A tyrosine on a helix, with a histidine one turn before it and an arginine one turn after, was the landmark of this site on a MarR family winged helix-turn-helix transcriptional regulator from Thermodesulfobacteriota. All structures and binding effects described here were computed, and none was measured.

Target sequence: MDGLNIESSLGFLLAKAHQRIYAQFRDLLAPHGITPAQFALLAFLWQEDGRTQTALSEKTEIDRTTLSGLLDRLQKLGLVHRRPDPADRRAWRVCLTAKGRALEKVLTPVALGVRRQVVAALAPGEYEELCRLLAKIRGSNHD

Starting minibinder, 66 residues: SDEEEDDRGDLGEAAYAMKQYKFRGDEDQAIKELEELLKEASPKVKPVLRRMLREVRAAKRRAKRR

In silico complex, binder last:
């Protein structure tokens, strides 16, 4: 009854919410020729340009080999370039090109559009409360 | 263009798609993403994508029987 499968219910709800948000995001990105993986990498670089590949791998939880391939694709698209980190010659820094930087203005409305659709399904203040609660769950027991 | 670089890019996208699928369990979306990659994939990458598709399609059939 109501107490049965509480963790399954939360896990199910999280998976289904993610499914819907991801699908909206993919659909809105497709006209721009950008995949969700590419967007995720660009978004971290827009926050802080010149991140190392290791930092990007940790932030995205994508293994280094897969990430290197995704970055090769971004470089071929003319959106990033890589250079050795002056502080650690074994590390690579990933830097936005002018084209990659300019995409922030083009694609930020996409992300805000997805956010607005989620907010529209919620009462005032619920979006921020949902994010706060999810951050607590993420940080309190999985480190 | 560098065919090896394209292959790594395709494999990176496929790995990302599979990670998202394993988290949320959406077979249809994963199949769609992998099929898009398969259209332009090199002969070296195609067998990898077909193996991933086989995995997801088998999972979809099991879910349907429930």
């Amino acid at each position: 009854m109501d107490g049965l499968n509480i963790e399954s219910s939360l896990g199910f709800l999280l998976a289904k919410a993610h499914q819907r948000i991801y699908a909206q995001f993919r659909d809105l990105l497709a006209p721009h020729g950008i995949t969700p993986a590419q967007f995720a990498l660009l978004a971290f670089l827009w926050q802080e340009d010149g991140r190392t590949q290791t930092a990007l791998s940790e932030k995205t939880e994508i293994d280094r080999t897969t990430l290197s391939g995704l970055l090769d694709r971004l470089q071929k698209l003319g959106l990033v370039h890589r250079r050795p980190d002056p502080a650690d010659r074994r590390a690579w820094r990933v830097c936005l090109t002018a084209k990659g930087r300019a995409l922030e203005k083009v694609l930020t409305p996409v992300a805000l559009g997805v956010r607005r659709q989620v907010v529209a399904a919620l009462a005032p203040g619920e979006y921020e409360e949902l994010c706060r609660l999810l951050a607590k769950i993420r940080g309190s027991n999985h480190d | 263009s560098d065919e090896e670089e394209d292959d790594r890019g395709d494999l990176g996208e496929a790995a990302y798609a599979m990670k998202q699928y394993k988290f949320r369990g959406d077979e249809d979306q994963a199949i769609k993403e992998l099929e898009e990659l398969l259209k332009e994939a090199s002969p070296k990458v195609k067998p990898v994508l077909r193996r991933m598709l086989r995995e997801v399609r088998a999972a979809k059939r099991r879910a349907k029987r429930r």

That tyrosine, Tyr22, met both of the binder's first two helices. The first helix made most of the interface, running from the target's Asp72, Arg73 and Lys76, past Thr35 and Gln38, to His18 and Gln19. Each design was made from the best so far, the incumbent, and compared with it.

The first design carried Arg24His, and computed binding went up. At the end of the binder's first helix, arginine had rested against the target's Gln19 and Tyr22, whereas histidine lay against His18 and Gln19. A compact ring may have suited this surface better than a long, charged chain. This design became the incumbent.

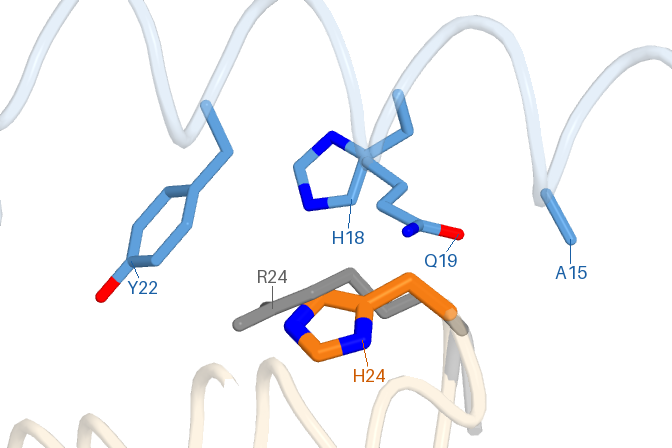
Arg24His, with the old side chain in gray, the new one in orange, and target residues Ala15, His18, Gln19 and Tyr22 in blue. Throughout, dashed lines are the polar contacts of just the one model drawn; only those that persist from model to model count as bonds in the text.

Gln29Leu was far inferior by the score and was dropped. Glutamine, on the second helix, had leaned on the target's Tyr22, and with leucine the binder could not be placed reliably. Leucine can also pack against a ring, so glutamine's polar tip or unbranched stem may have mattered.

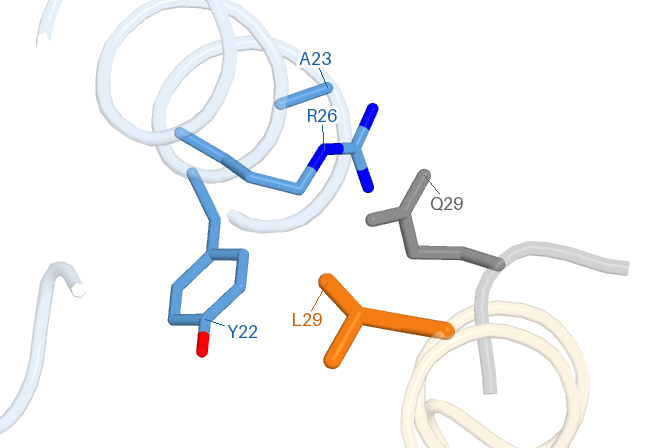
Gln29Leu beside target residues Tyr22, Ala23 and Arg26.

With Glu13Ala, computed binding went down sharply. From the middle of the first helix, glutamate had hydrogen-bonded to the target's Thr35 and Gln38 while touching Thr35 and Leu70. Alanine gave no dependable complex, probably because a methyl group could neither reach as far nor accept hydrogen bonds.

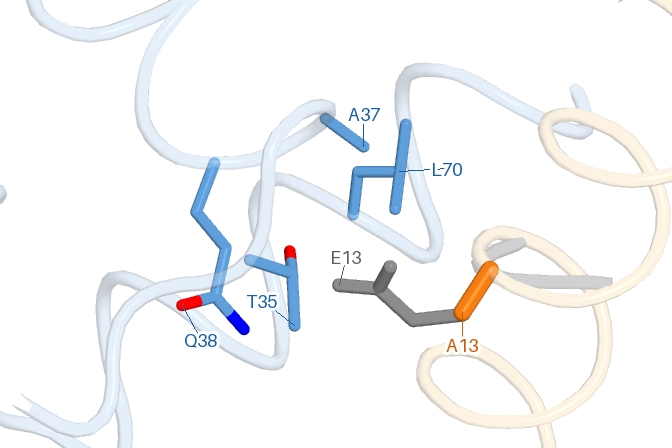
Glu13Ala laid onto the incumbent's pose, with target residues Thr35, Ala37, Gln38 and Leu70.

Glu13Leu/Glu36Leu proved far inferior by the score, with no settled binding position. The binder's Glu36, on the second helix, had made no lasting target contact. Suspicion therefore fell on position 13, where leucine offered bulk but no hydrogen bonds, although the replacements were not separated.

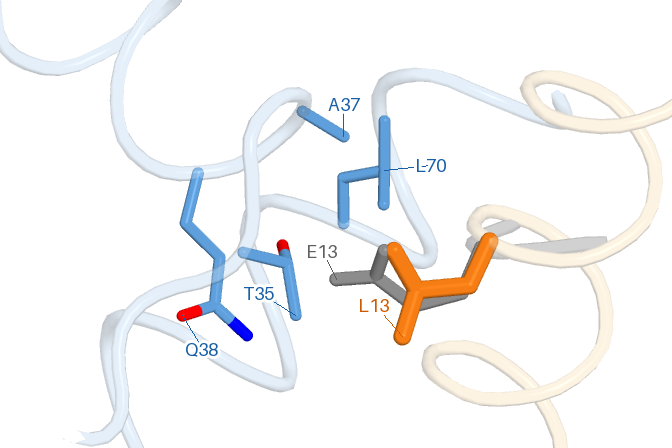
Glu13Leu superimposed on the incumbent's pose, near target residues Thr35, Ala37, Gln38 and Leu70.

Glu5Asp/Glu33Tyr sent computed binding far down and left the docking uncertain. The binder's Glu5, early in the first helix, had touched the target's Asp72. Its Glu33, on the second helix, had lain against the target's Tyr22 and Arg26, hydrogen-bonding to the former and forming a salt bridge with the latter. Losing that acid seemed the likelier cause, but either replacement could have contributed.

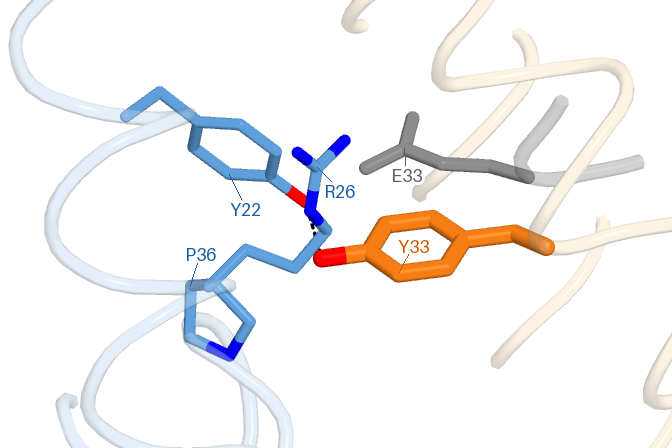
Glu33Tyr with target residues Tyr22, Arg26 and Pro36.

Asp26Glu was inferior by the score, and by a wide margin. In the loop between the binder's helices, aspartate had touched and hydrogen-bonded to the target's Gln19. Glutamate kept the charge yet yielded no trustworthy complex, suggesting that the loop or its contact depended on the shorter side chain.

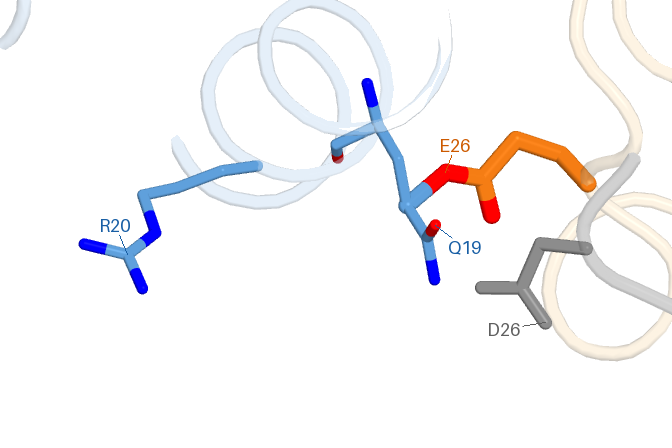
Asp26Glu near target residues Gln19 and Arg20.

After Phe23Tyr, computed binding went down. Phenylalanine, late in the first helix, had nestled against the target's Leu14, Ala15 and His18, while tyrosine held no steady contact. The binder's Gln20 and Asp26 also lost their hydrogen bonds to the target's His18 and Gln19, and new contacts, including binder Tyr16 against target Tyr22, did not compensate. The added hydroxyl probably fitted this largely nonpolar patch poorly.

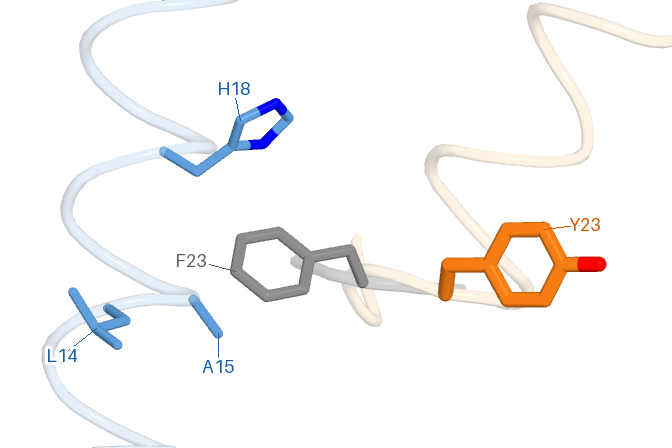
Phe23Tyr beside target residues Leu14, Ala15 and His18.

Lys19Arg/His24Gln came out inferior by the score. Lysine, on the first helix, had hydrogen-bonded to the backbone of the target's Thr60 and Glu61, but arginine only grazed Glu61. Glutamine kept histidine's contact with target His18 and exchanged packing against Gln19 for a backbone hydrogen bond. The binder's Gln20 again lost its bond to His18. The missing hydrogen bonds may explain the decline, which could not be assigned to either replacement alone.

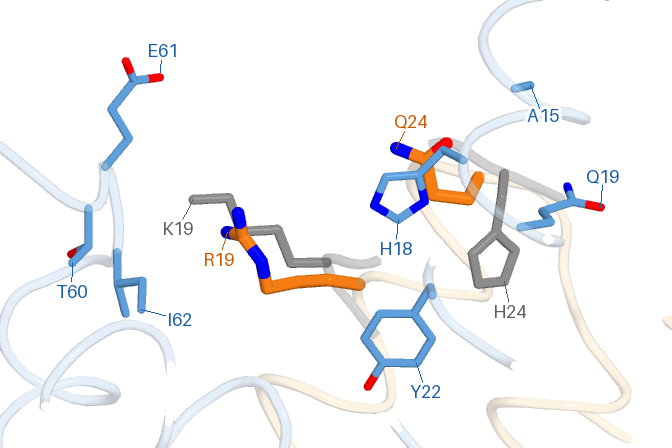
Lys19Arg/His24Gln among target residues including His18, Gln19, Thr60 and Glu61.

Glu33Gln brought computed binding steeply down, and no convincing arrangement emerged. Glutamine is about the size of glutamate and can still hydrogen-bond, but it could not form the salt bridge with the target's Arg26. This pointed to a need for negative charge, consistent with the earlier design bearing tyrosine here.

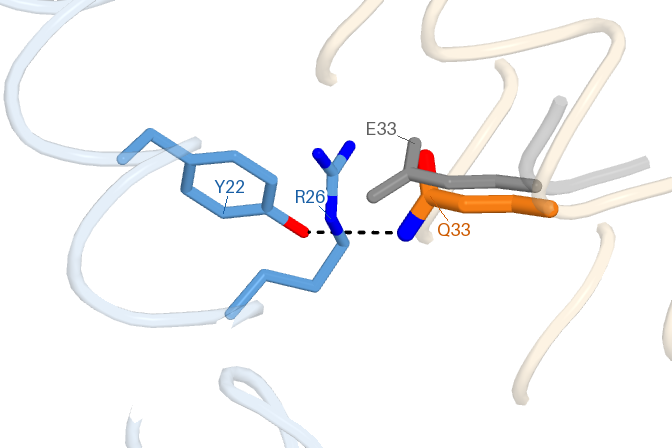
Glu33Gln with target residues Tyr22 and Arg26.

Glu5Met was superior by the score and joined His24 in the incumbent. Both side chains lay against the target's Asp72. Methionine plausibly preserved that packing while removing the repulsion between neighboring acids.

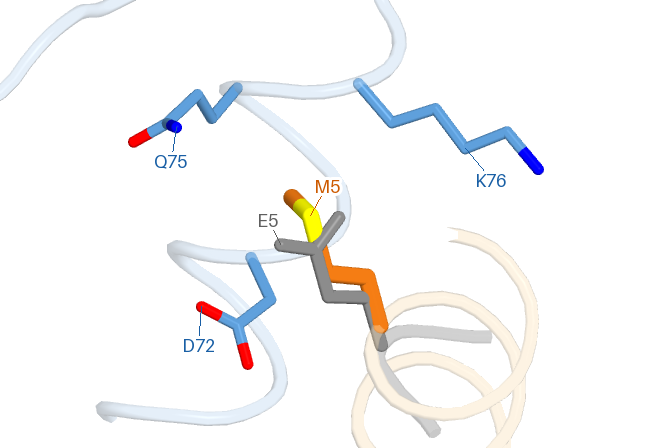
Glu5Met near target residues Asp72, Gln75 and Lys76.

For Gln20Tyr/Asp26Leu, computed binding went down a long way, and the binder had no reliable placement. Its Gln20, on the first helix, had hydrogen-bonded to the target's His18 and touched Tyr22, while its Asp26 had bonded to target Gln19. Tyrosine may have crowded the first spot, and leucine's side chain could not hydrogen-bond at the second. Their separate costs remained unknown.

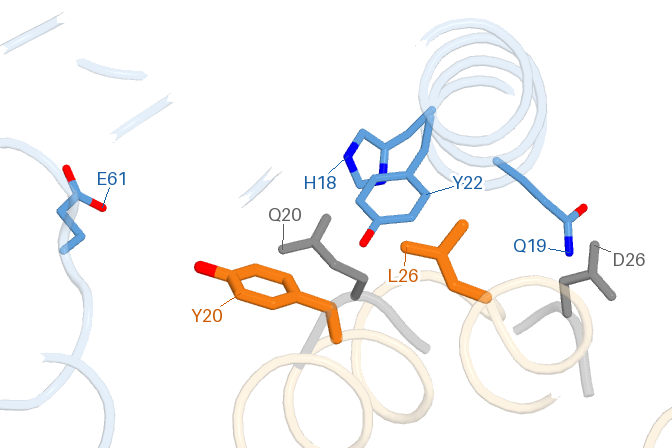
Gln20Tyr/Asp26Leu with target residues His18, Gln19, Tyr22 and Glu61.

His24Ser moved computed binding up and was carried forward. In the incumbent, histidine had by then packed only against the target's Gln19. Serine kept that contact and added a backbone hydrogen bond to target Lys16. Taken with the arginine and glutamine designs, this suggested that a smaller side chain let the end of the helix settle more comfortably.

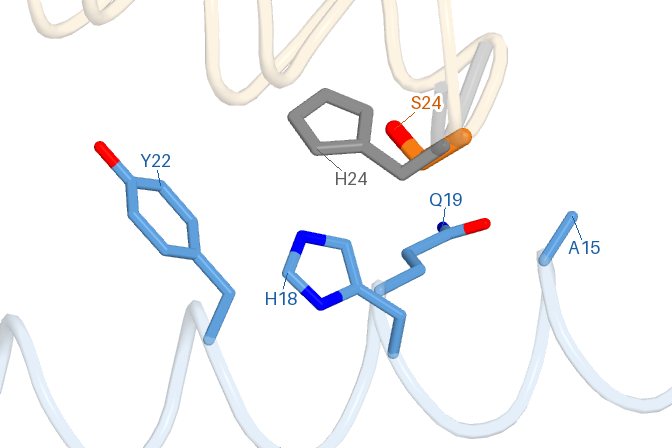
His24Ser beside target residues Ala15, His18, Gln19 and Tyr22.

Asp6Trp left computed binding about level, so the incumbent stayed. Early in the first helix, tryptophan retained the backbone hydrogen bond to the target's Arg73 and the packing against Lys76, and it also leaned on Arg73. Aspartate's salt bridge to Lys76 was lost, but the binder's Asp2 formed one instead. The gains and losses apparently balanced.

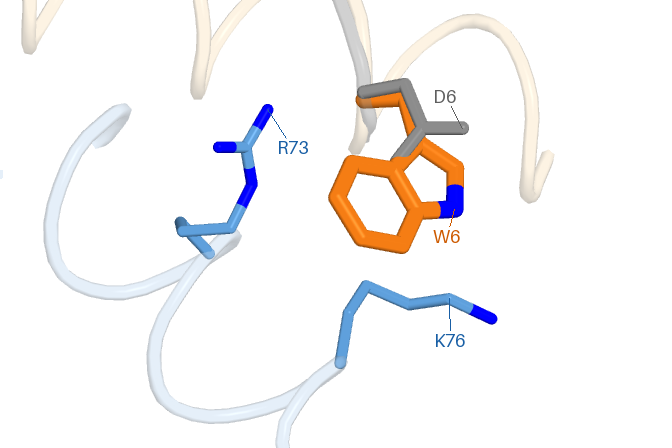
Asp6Trp with target residues Arg73 and Lys76.

Arg8Asp/Gly12Ala was roughly equal by the score and was not kept. On the first helix, aspartate turned a salt bridge with the target's Asp72 into a meeting of like charges. Alanine sat against target Thr66, Gly69 and Leu70, where glycine had made only glancing contact, although the binder's Ala15 lost its contact with Thr66. Better packing may have offset poorer electrostatics.

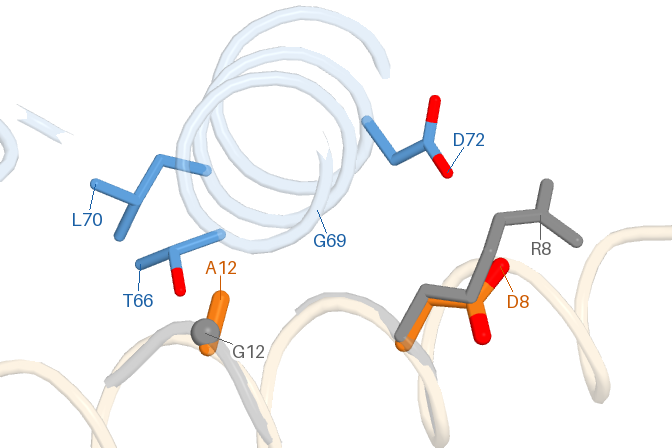
Arg8Asp/Gly12Ala near target residues Thr66, Gly69, Leu70 and Asp72.

With Lys32Asn, computed binding hardly changed, and the incumbent stood. This second-helix lysine had formed a salt bridge with the target's Asp27, whereas asparagine merely brushed Arg26. The bridge from binder Glu36 to target Arg26 also disappeared. These pairings seemed to contribute little, unlike that of the binder's Glu33.

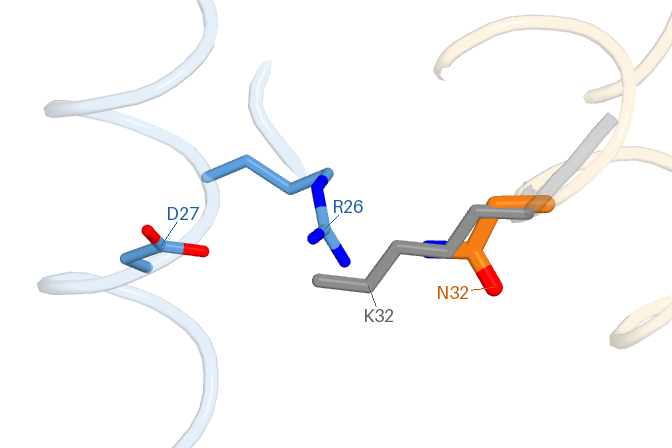
Lys32Asn beside target residues Arg26 and Asp27.

Gly9Asn was inferior by the score. Glycine, on the first helix, had just skimmed the target's Gly69 and Arg73, and asparagine pressed against Arg73. The binder's Asp6 gained a salt bridge to that arginine but lost its backbone hydrogen bond to it and its packing against target Lys76. The binder's Asp10 lost its own bridge to Arg73. The added side chain appeared to disturb the surrounding network.

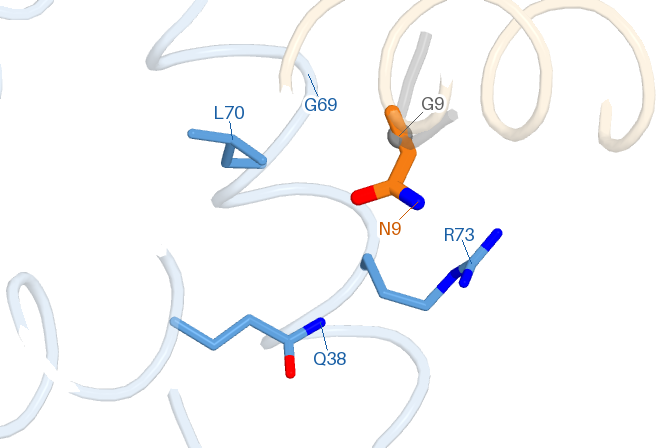
Gly9Asn with target residues Gln38, Gly69, Leu70 and Arg73.

Asp6Trp/Asp10Thr took computed binding up and became the incumbent. Tryptophan again lay against the target's Arg73 and Lys76, with binder Asp2 bridging to Lys76. One turn along, threonine replaced aspartate's salt bridge to Arg73 with a hydrogen bond, and Glu40 on the binder's second helix gained a bridge to that arginine. Since Asp6Trp alone had been neutral, the gain seemed to require Thr10, whether by itself or in partnership with tryptophan.

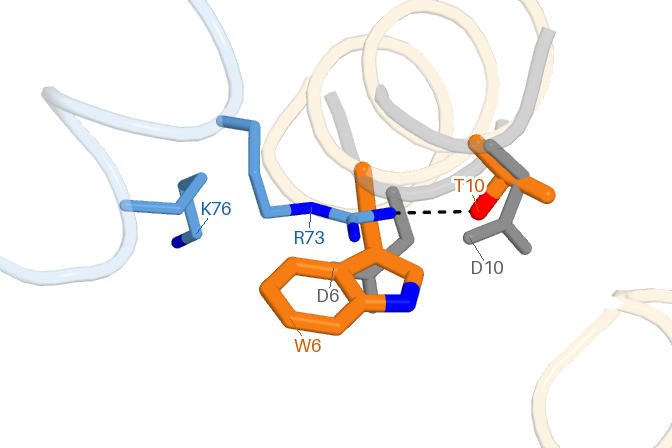
Asp6Trp/Asp10Thr near target residues Arg73 and Lys76.

The best design overall thus carried Glu5Met/Asp6Trp/Asp10Thr/Arg24Ser. It was far superior to the start by the score, and its interface was predicted with confidence.

Final sequence: SDEEMWDRGTLGEAAYAMKQYKFSGDEDQAIKELEELLKEASPKVKPVLRRMLREVRAAKRRAKRR

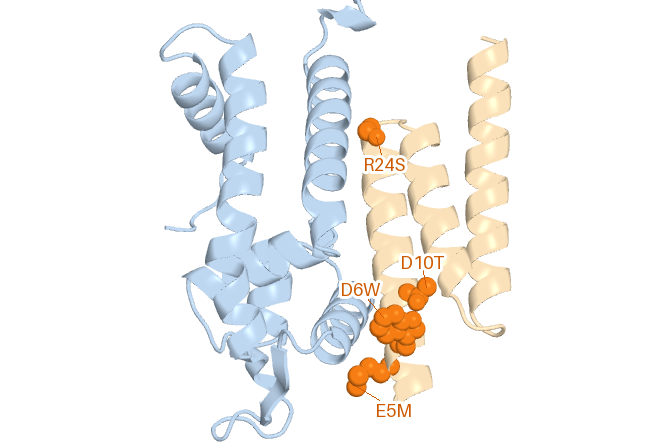
The whole final complex, with the target in pale blue, the binder in pale orange, and the side chains that differ from the start as orange spheres.

The predictions favored a binder built around well-matched polar side chains: glutamate at 13 for the target's Thr35 and Gln38, glutamate at 33 for Tyr22 and Arg26, the short aspartate at 26 for Gln19, and glutamine at 29 against Tyr22. Glutamine at 20 also appeared useful for target His18, though it was never changed alone. They preferred phenylalanine at 23 on the target's Leu14, Ala15 and His18, with a small residue such as serine at 24. Facing the target's Asp72, Arg73 and Lys76, they favored uncharged methionine at 5, glycine at 9, and tryptophan at 6 together with threonine at 10.

The predictions disfavored nonpolar replacements at binder positions 13 and 29, loss of charge at 33, a longer acid at 26, a ring hydroxyl at 23 and the added bulk of asparagine at 9. Even replacements that looked conservative were costly to computed binding where charge, length or polarity already matched the target.